Engineer: The surface this nanobody covers is a helical patch and its neighbouring loops on a dinitrogenase iron-molybdenum cofactor biosynthesis domain-containing protein from Syntrophomonadaceae.

The target sequence is MSKKIAVCSADSTPSSPVEGRFGRCKCFMLWDPETKQYEPLANTGPEAEHGAGTGAVQALIRNNVGMVISQRVGPKAYAALEVAGIKVFAGAGGKTVEEARQSYEAGELHELLTPNA

The starting binder is QVQLQESGGGLVQPGGSLRLSCAASGFTISDNNMYWVRQAPEKGLEWVSTIMANGGNTYYKDSVKGRFTVSRDNAKNTLYLQMNSLKPEDAAQYYCAAGIRRGSGRELYRGQGTQVTVSS

Computed backbone of the complex, before any changes:
Amino acid sequence: MSKKIAVCSADSTPSSPVEGRFGRCKCFMLWDPETKQYEPLANTGPEAEHGAGTGAVQALIRNNVGMVISQRVGPKAYAALEVAGIKVFAGAGGKTVEEARQSYEAGELHELLTPNA
Amino acid sequence: QVQLQESGGGLVQPGGSLRLSCAASGFTISDNNMYWVRQAPEKGLEWVSTIMANGGNTYYKDSVKGRFTVSRDNAKNTLYLQMNSLKPEDAAQYYCAAGIRRGSGRELYRGQGTQVTVSS
């Protein structure tokens, strides 16, 4: 089963800018590589109130996400992602969600091997 | 081969204490970020604590901060979790985990866990 790619997004469309800070990510744009469709996943409510992102990781798990595209991830969120088996890729600053996903698929992003926020 | 073996779980009353151990082999724990995670019935896997590679900075889930202490003994290649003031919501299977560098990425390794039960 192919896992989805989540892009931290400033808005809810594939043309939205990437949100560079995982802890401020109000929306994940989920790319399903099997259907080739995006689905927005709002990152709001009690789990998002503190901006820490560990509650967001639970939502990503429930949605079968295998990796996240963002720029900066704090130690707590990084730990939650890593123990969930969700990899983090960076290097898409200044790109749209669509461009970031394409860059990932082209091998142009790098995996974040340690927290950087 | 990488292996992680947890021990020290058991049954304790609310307010009690337990110390978990995780013996690691096949890698050096001080070179890697080490984690404690837990899984309770009806819940997914939940991050509890981190001790960072090298300098050893520690981080905790908010609900355990001040009650749990992660530490390591590099000479014994062993990770510890001291759990004080235990509450019923802390009952879970506890695992230690490491993200170990393999090539240009990391692979997650996790032990089989040790059960912590807190009587109500």

How do they meet?

Analyst: All structures and outcomes here come from computer prediction, with no experimental confirmation. Numbering runs sequentially along each chain, not by an antibody scheme. Binder Y35 in CDR1 lies against target A79, E82 and V83, flanked by framework residues V37 and W47. In CDR2, M52 and Y59 rest on target prolines, while R106 in CDR3 pairs with target E82. Each swap goes into the template, meaning the best design so far.

Engineer: Is this binder improved by N33->T/Y59->R?

Analyst: It appears not; predicted binding worsens. Binder N33 originally grazes target T114 and P115, and Y59 rests on P75. The variant docks differently, with both new residues against target H110 and T33 hydrogen-bonded to the G107 backbone. Neither swap can be blamed alone.

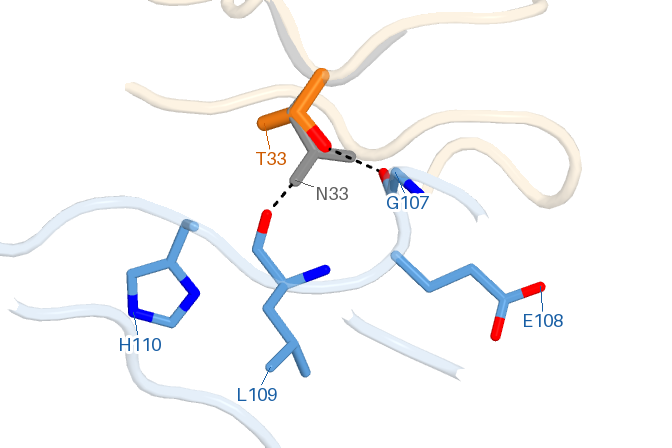
N33->T near target G107, E108, L109 and H110, with the old binder laid onto the new pose (old side chain gray, new orange, target blue). In every panel, a dashed line is a polar contact in that particular model; a bond that most other predictions lack is treated as absent in the text.

Engineer: How does Y35->W stack up against the template?

Analyst: Far behind it in predicted binding. The tyrosine packs against target A79, E82 and V83 and hydrogen-bonds to E82, whereas the tryptophan design has no reliable placement. The larger ring may fit the helix poorly, and it lacks the hydroxyl.

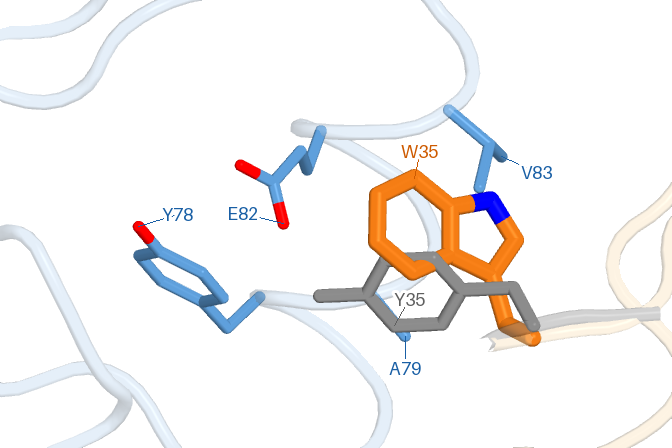
Y35->W laid onto the template's pose, beside target Y78, A79, E82 and V83.

Engineer: With R101->Q/R106->Q, does the binder hold on any differently?

Analyst: Yes, it is predicted to lose much of its hold. Binder R101 only brushes target L113, but R106 packs against it, forms a salt bridge with E82 and makes a backbone hydrogen bond to K87. The glutamines yield no dependable complex, and their effects cannot be separated.

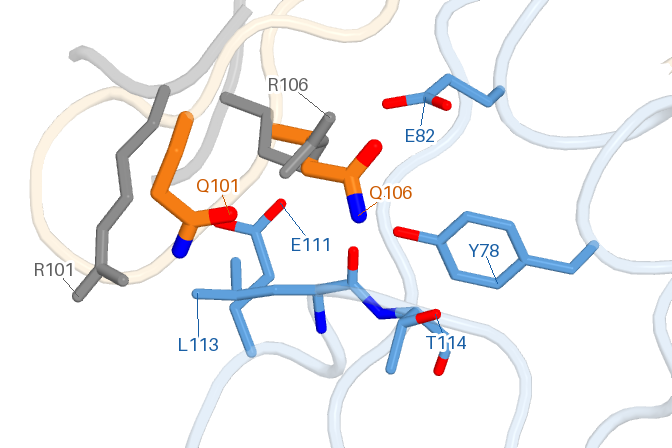
R101->Q/R106->Q laid onto the template's pose, near target Y78, E82 and L113.

Engineer: Would R101->E/G105->A be an upgrade?

Analyst: No, a large predicted downgrade, with no settled docking. Binder R101 and G105 only skim the target around L113, so their contacts explain little. The charge reversal near target E111 or the loss of glycine's flexibility might matter.

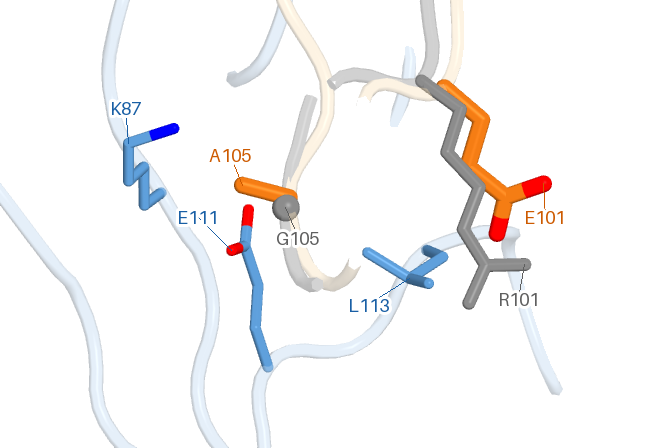
R101->E/G105->A with target K87, E111 and L113.

Engineer: Following Y35->K/T50->Q, how does the binder compare?

Analyst: It is expected to bind worse than the template. Binder K35 forms a salt bridge with target E82, and position 50 trades a faint touch on A79 for a hydrogen bond to the P75 backbone. But the tyrosine's packing disappears, and target V83 loses binder L108 while gaining L45. The new polar contacts seem a poor substitute for the ring.

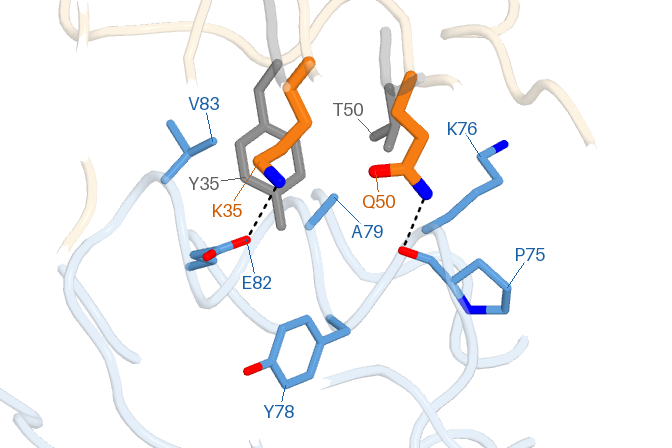
Y35->K/T50->Q with target P75, A79, E82 and V83.

Engineer: Does Y59->D improve the binder?

Analyst: It appears not; modelled binding falls sharply, and the placement becomes uncertain. Binder Y59 lies on target P75, and aromatic rings pair well with proline. A short, charged aspartate probably cannot supply that surface.

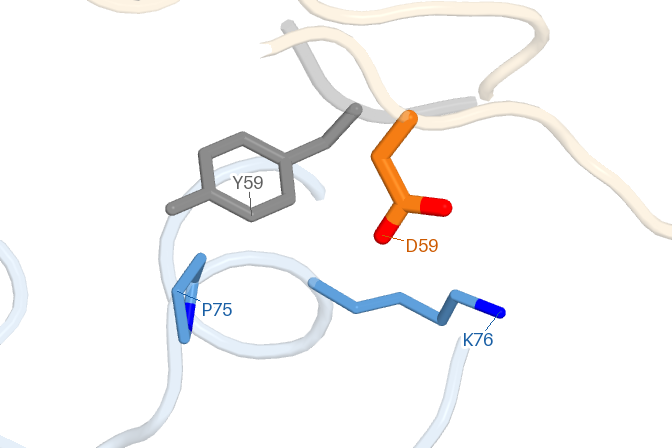
Y59->D beside target P75 and K76.

Engineer: Where does L108->V stand against the template?

Analyst: Roughly level in predicted binding, so the template stays. This CDR3 leucine touches target E82 and V83, while the shorter valine reaches only E82. Its contact with V83 seems dispensable here.

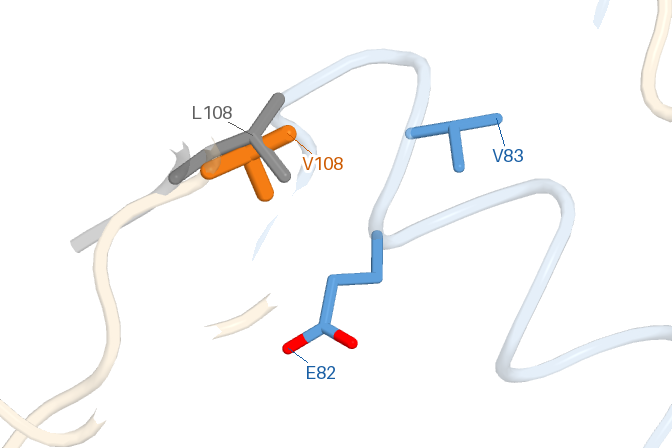
L108->V beside target E82 and V83.

Engineer: Does R101->S/R106->N change the binder's hold?

Analyst: Yes, it is predicted to hold on better, and this becomes the template. Binder S101 has no lasting target contact. N106 gives up the salt bridge but hydrogen-bonds to target Y78, E82 and the L113 backbone, keeping the K87 bond and L113 packing. Binder N33 also gains a hydrogen bond to target T114. A compact amide that both donates and accepts hydrogen bonds may suit this site, though the swaps come together.

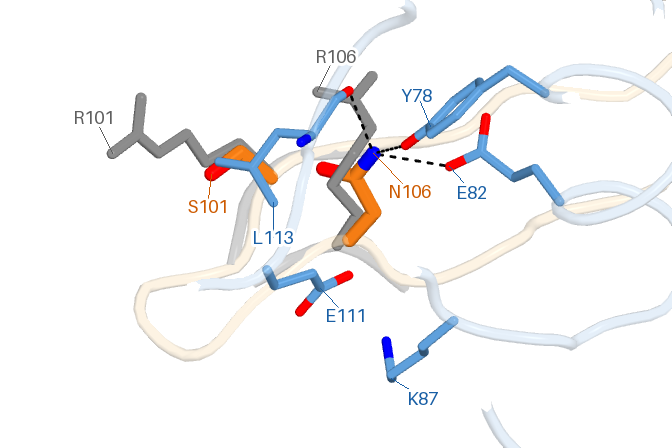
R101->S/R106->N with target Y78, E82, K87, E111 and L113.

Engineer: Suppose G105->Y goes in. Is that an upgrade?

Analyst: Yes, a predicted upgrade, and Y105 joins S101 and N106 in the template. Like the glycine, the tyrosine only grazes target E111 and L113, so its contacts do not explain the gain.

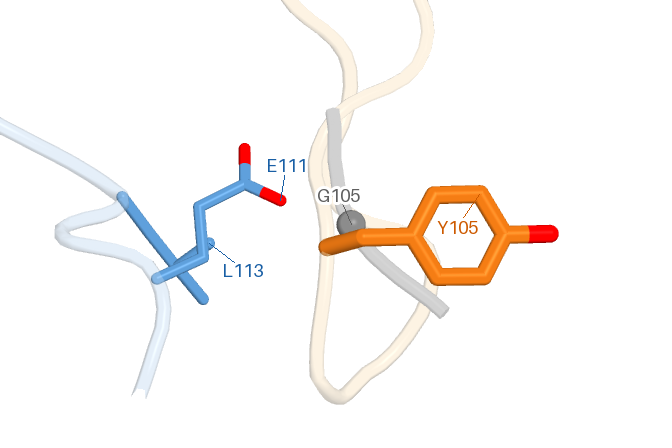
G105->Y beside target E111 and L113.

Engineer: After Y35->I/L108->R, how does binding compare?

Analyst: It is predicted to be far worse, with no trustworthy arrangement. In the template, binder Y35 and L108 both cover target V83. Isoleucine cannot reproduce the tyrosine's hydrogen bond to E82, and arginine brings charge to a nonpolar spot, so either could contribute.

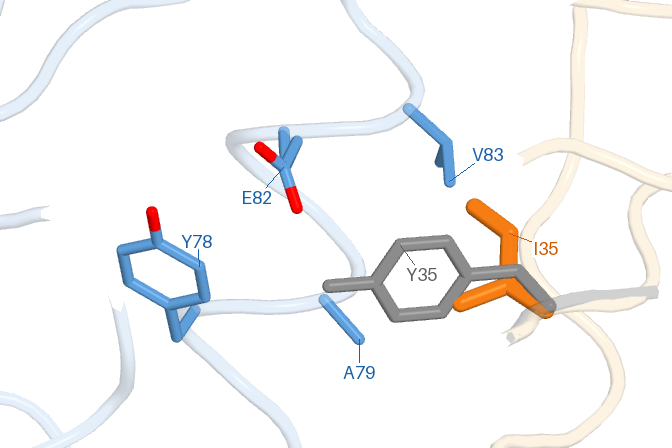
Y35->I laid onto the template's pose, beside target Y78, A79, E82 and V83.

Engineer: Is the binder improved by N106->W?

Analyst: It appears not; computed binding drops steeply, and no clear pose emerges. Binder N106 hydrogen-bonds to target Y78 and E82, with backbone-mediated links to K87, E111 and L113. Tryptophan is probably too bulky for that polar network.

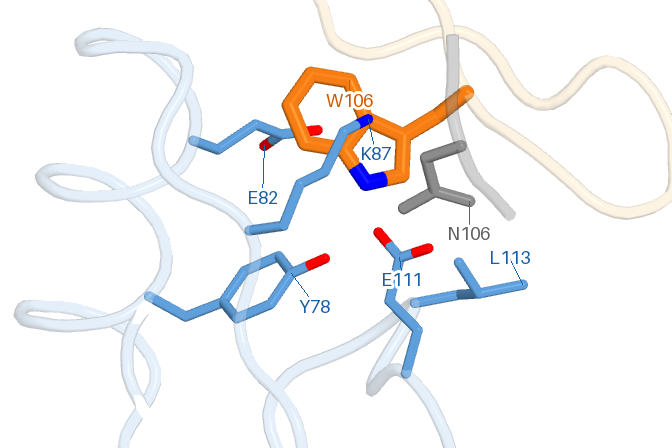
N106->W with target Y78, E82, K87, E111 and L113.

Engineer: How does the reversion N106->R stack up?

Analyst: Far behind the template, by prediction. Arginine regains the salt bridge with target E82 but lacks the bond to Y78, and binder N33 lets go of target T114. This isolates position 106: alongside S101 and Y105, asparagine's hydrogen bonding seems worth more than a charge pair.

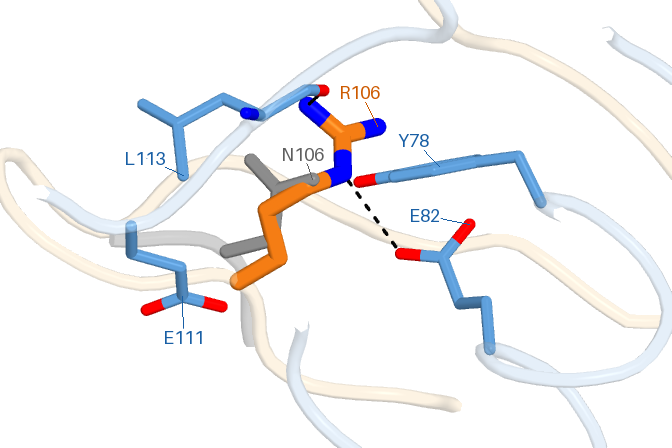
N106->R with target Y78, E82, E111 and L113.

Engineer: If we swap in G99->I/N106->D, does the hold change?

Analyst: Yes, the modelled hold weakens greatly, leaving no credible docking. Isoleucine adds bulk where binder G99 just meets target E82. Aspartate matches N106 in size but replaces its side-chain donor with a negative charge near that same glutamate. Either change could be responsible.

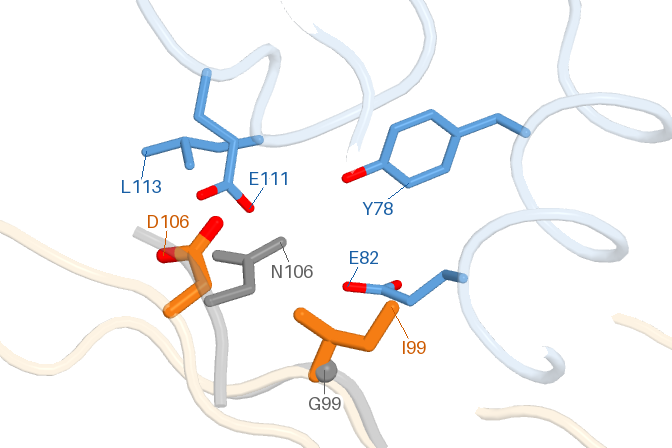
G99->I/N106->D laid onto the template's pose, near target Y78, E82, E111 and L113.

Engineer: Would G99->A alone be an upgrade?

Analyst: No, a large predicted downgrade, and the binder has no firm placement. The glycine's faint contact with target E82 hardly accounts for this. CDR3 may need the space or the backbone angles that glycine allows.

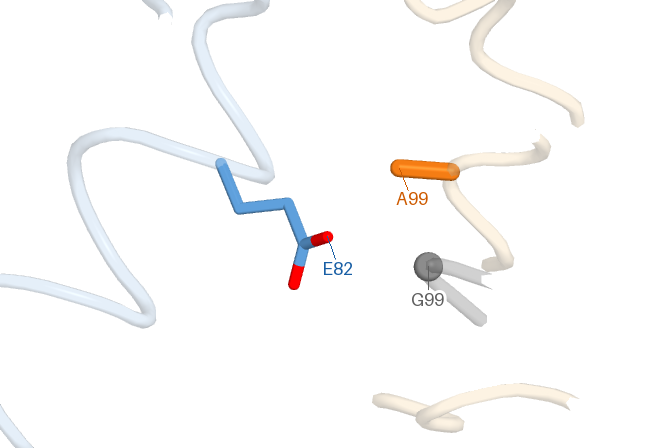
G99->A beside target E82.

Engineer: Following G99->R, how does the design compare?

Analyst: It is expected to bind far worse. Arginine turns that faint contact with target E82 into packing, a salt bridge and a hydrogen bond to its backbone. However, binder N106 loses its bonds to target Y78 and E82, and binder N33 loses T114. The new partner for E82 appears to disrupt a more valuable network.

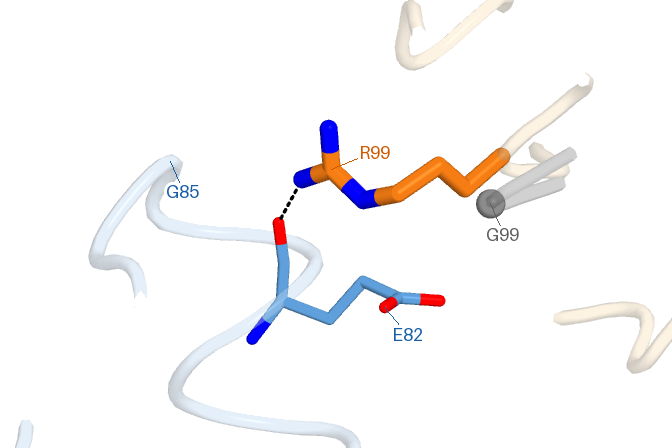
G99->R beside target E82 and G85.

Engineer: Does Y35->K/Y105->L improve things?

Analyst: It appears not; predicted binding is much poorer, with the pose unresolved. The binder gives up both the ring that covers target A79, E82 and V83 and the favored tyrosine near E111 and L113. Their shares of the loss are unknown.

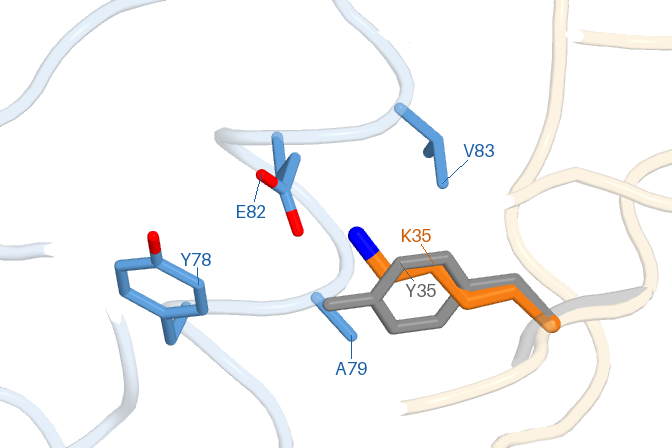
Y35->K laid onto the template's pose, beside target Y78, A79, E82 and V83.

Engineer: How does N33->H/G99->R fare against the template?

Analyst: Far behind in modelled binding. Binder H33 keeps the hydrogen bond to target T114 and adds packing, while R99 forms a salt bridge with E82. But binder N106 loses its bonds to target Y78, E82 and K87. This resembles G99->R alone, suggesting that histidine fails to offset the arginine.

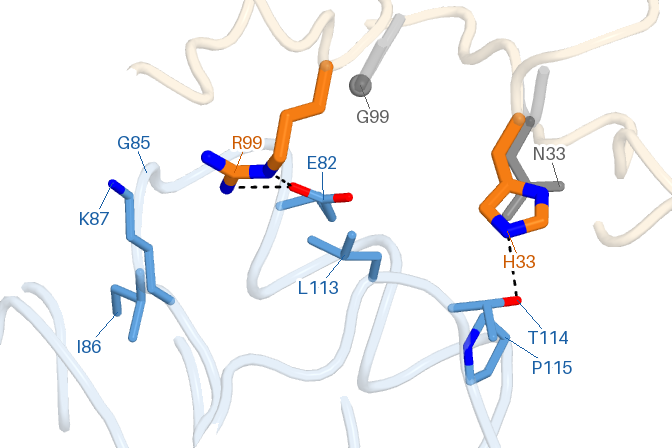
N33->H/G99->R with target E82, K87, L113 and T114.

Engineer: With M52->D/L108->Q, does the binder hold on differently?

Analyst: Yes, its predicted hold is far weaker, and no convincing complex forms. Binder M52 lies against target P115, and L108 against V83. Both swaps put polar groups at nonpolar contacts, a plausible cost that cannot be assigned to either alone.

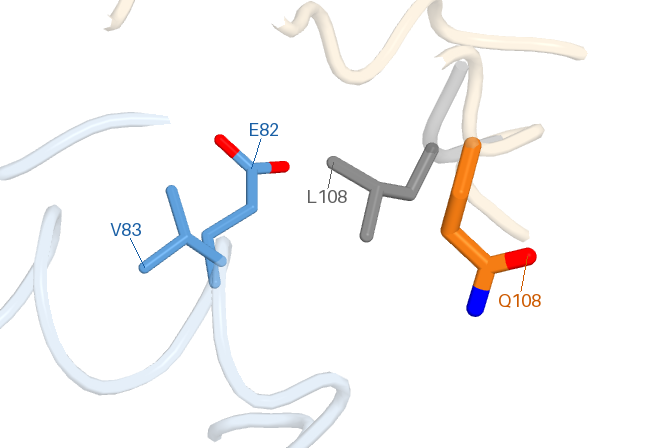
L108->Q laid onto the template's pose, beside target E82 and V83.

Engineer: Suppose the swap is M52->A. Is that an upgrade?

Analyst: No, a predicted downgrade. Alanine loses methionine's contact with target P115, and the bond from binder N33 to neighbouring T114 goes too. A long nonpolar side chain may help seat the binder against this loop.

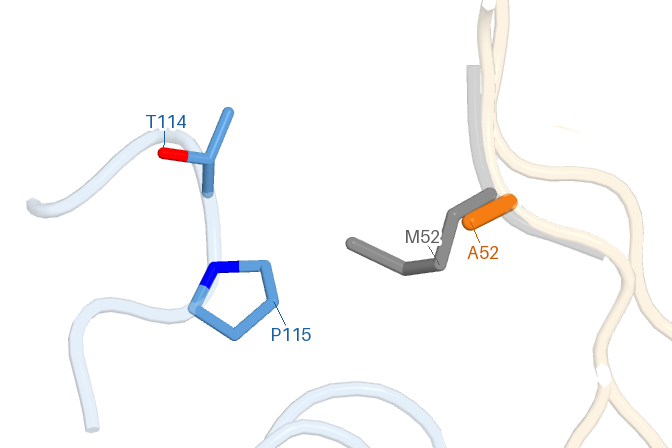
M52->A beside target T114 and P115.

Engineer: Which design comes out best overall?

Analyst: The one carrying R101->S/G105->Y/R106->N, which has a confidently modelled interface and is predicted to bind far better than the start.

Its sequence is QVQLQESGGGLVQPGGSLRLSCAASGFTISDNNMYWVRQAPEKGLEWVSTIMANGGNTYYKDSVKGRFTVSRDNAKNTLYLQMNSLKPEDAAQYYCAAGISRGSYNELYRGQGTQVTVSS

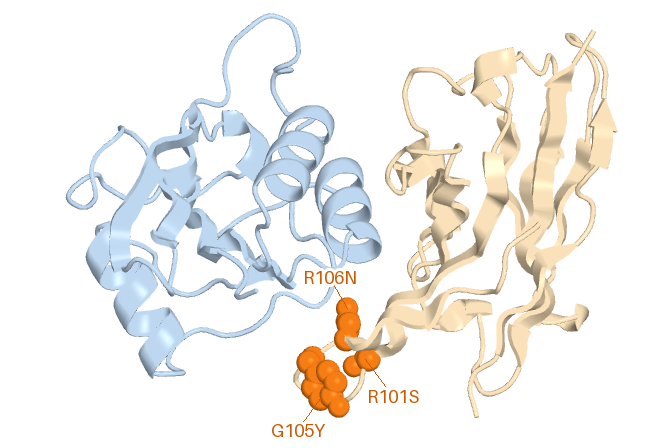
The whole final complex, with the target pale blue, the binder pale orange and side chains that differ from the start as orange spheres.

Engineer: What does this target want from a binder?

Analyst: The predictions favor nonpolar packing along the helix and neutral hydrogen-bonding partners for target E82. On the binder, that means tyrosine at 35 over target A79, E82 and V83, and asparagine at 106 linking Y78 and E82 to the L113 loop. They also favor glycine at 99 and, for unclear reasons, tyrosine at 105. Serine at 101 is never tested alone.

Around that core, they favor an aromatic ring at binder 59 for target P75, a long nonpolar side chain at 52 for P115, and leucine or perhaps valine at 108. Binder N33 bonds to target T114 in the best design. The framework adds V37 on target V83, W47 on T54, K76, A79 and A80, and D62 paired with K76, though no swap probes these.

The predictions argue against any side chain at binder 99, bulk at 106, replacing the tyrosines at 35 and 59, and charge at the nonpolar contacts. They also disfavor a salt bridge to target E82 when it comes at the expense of the surrounding packing and hydrogen bonds.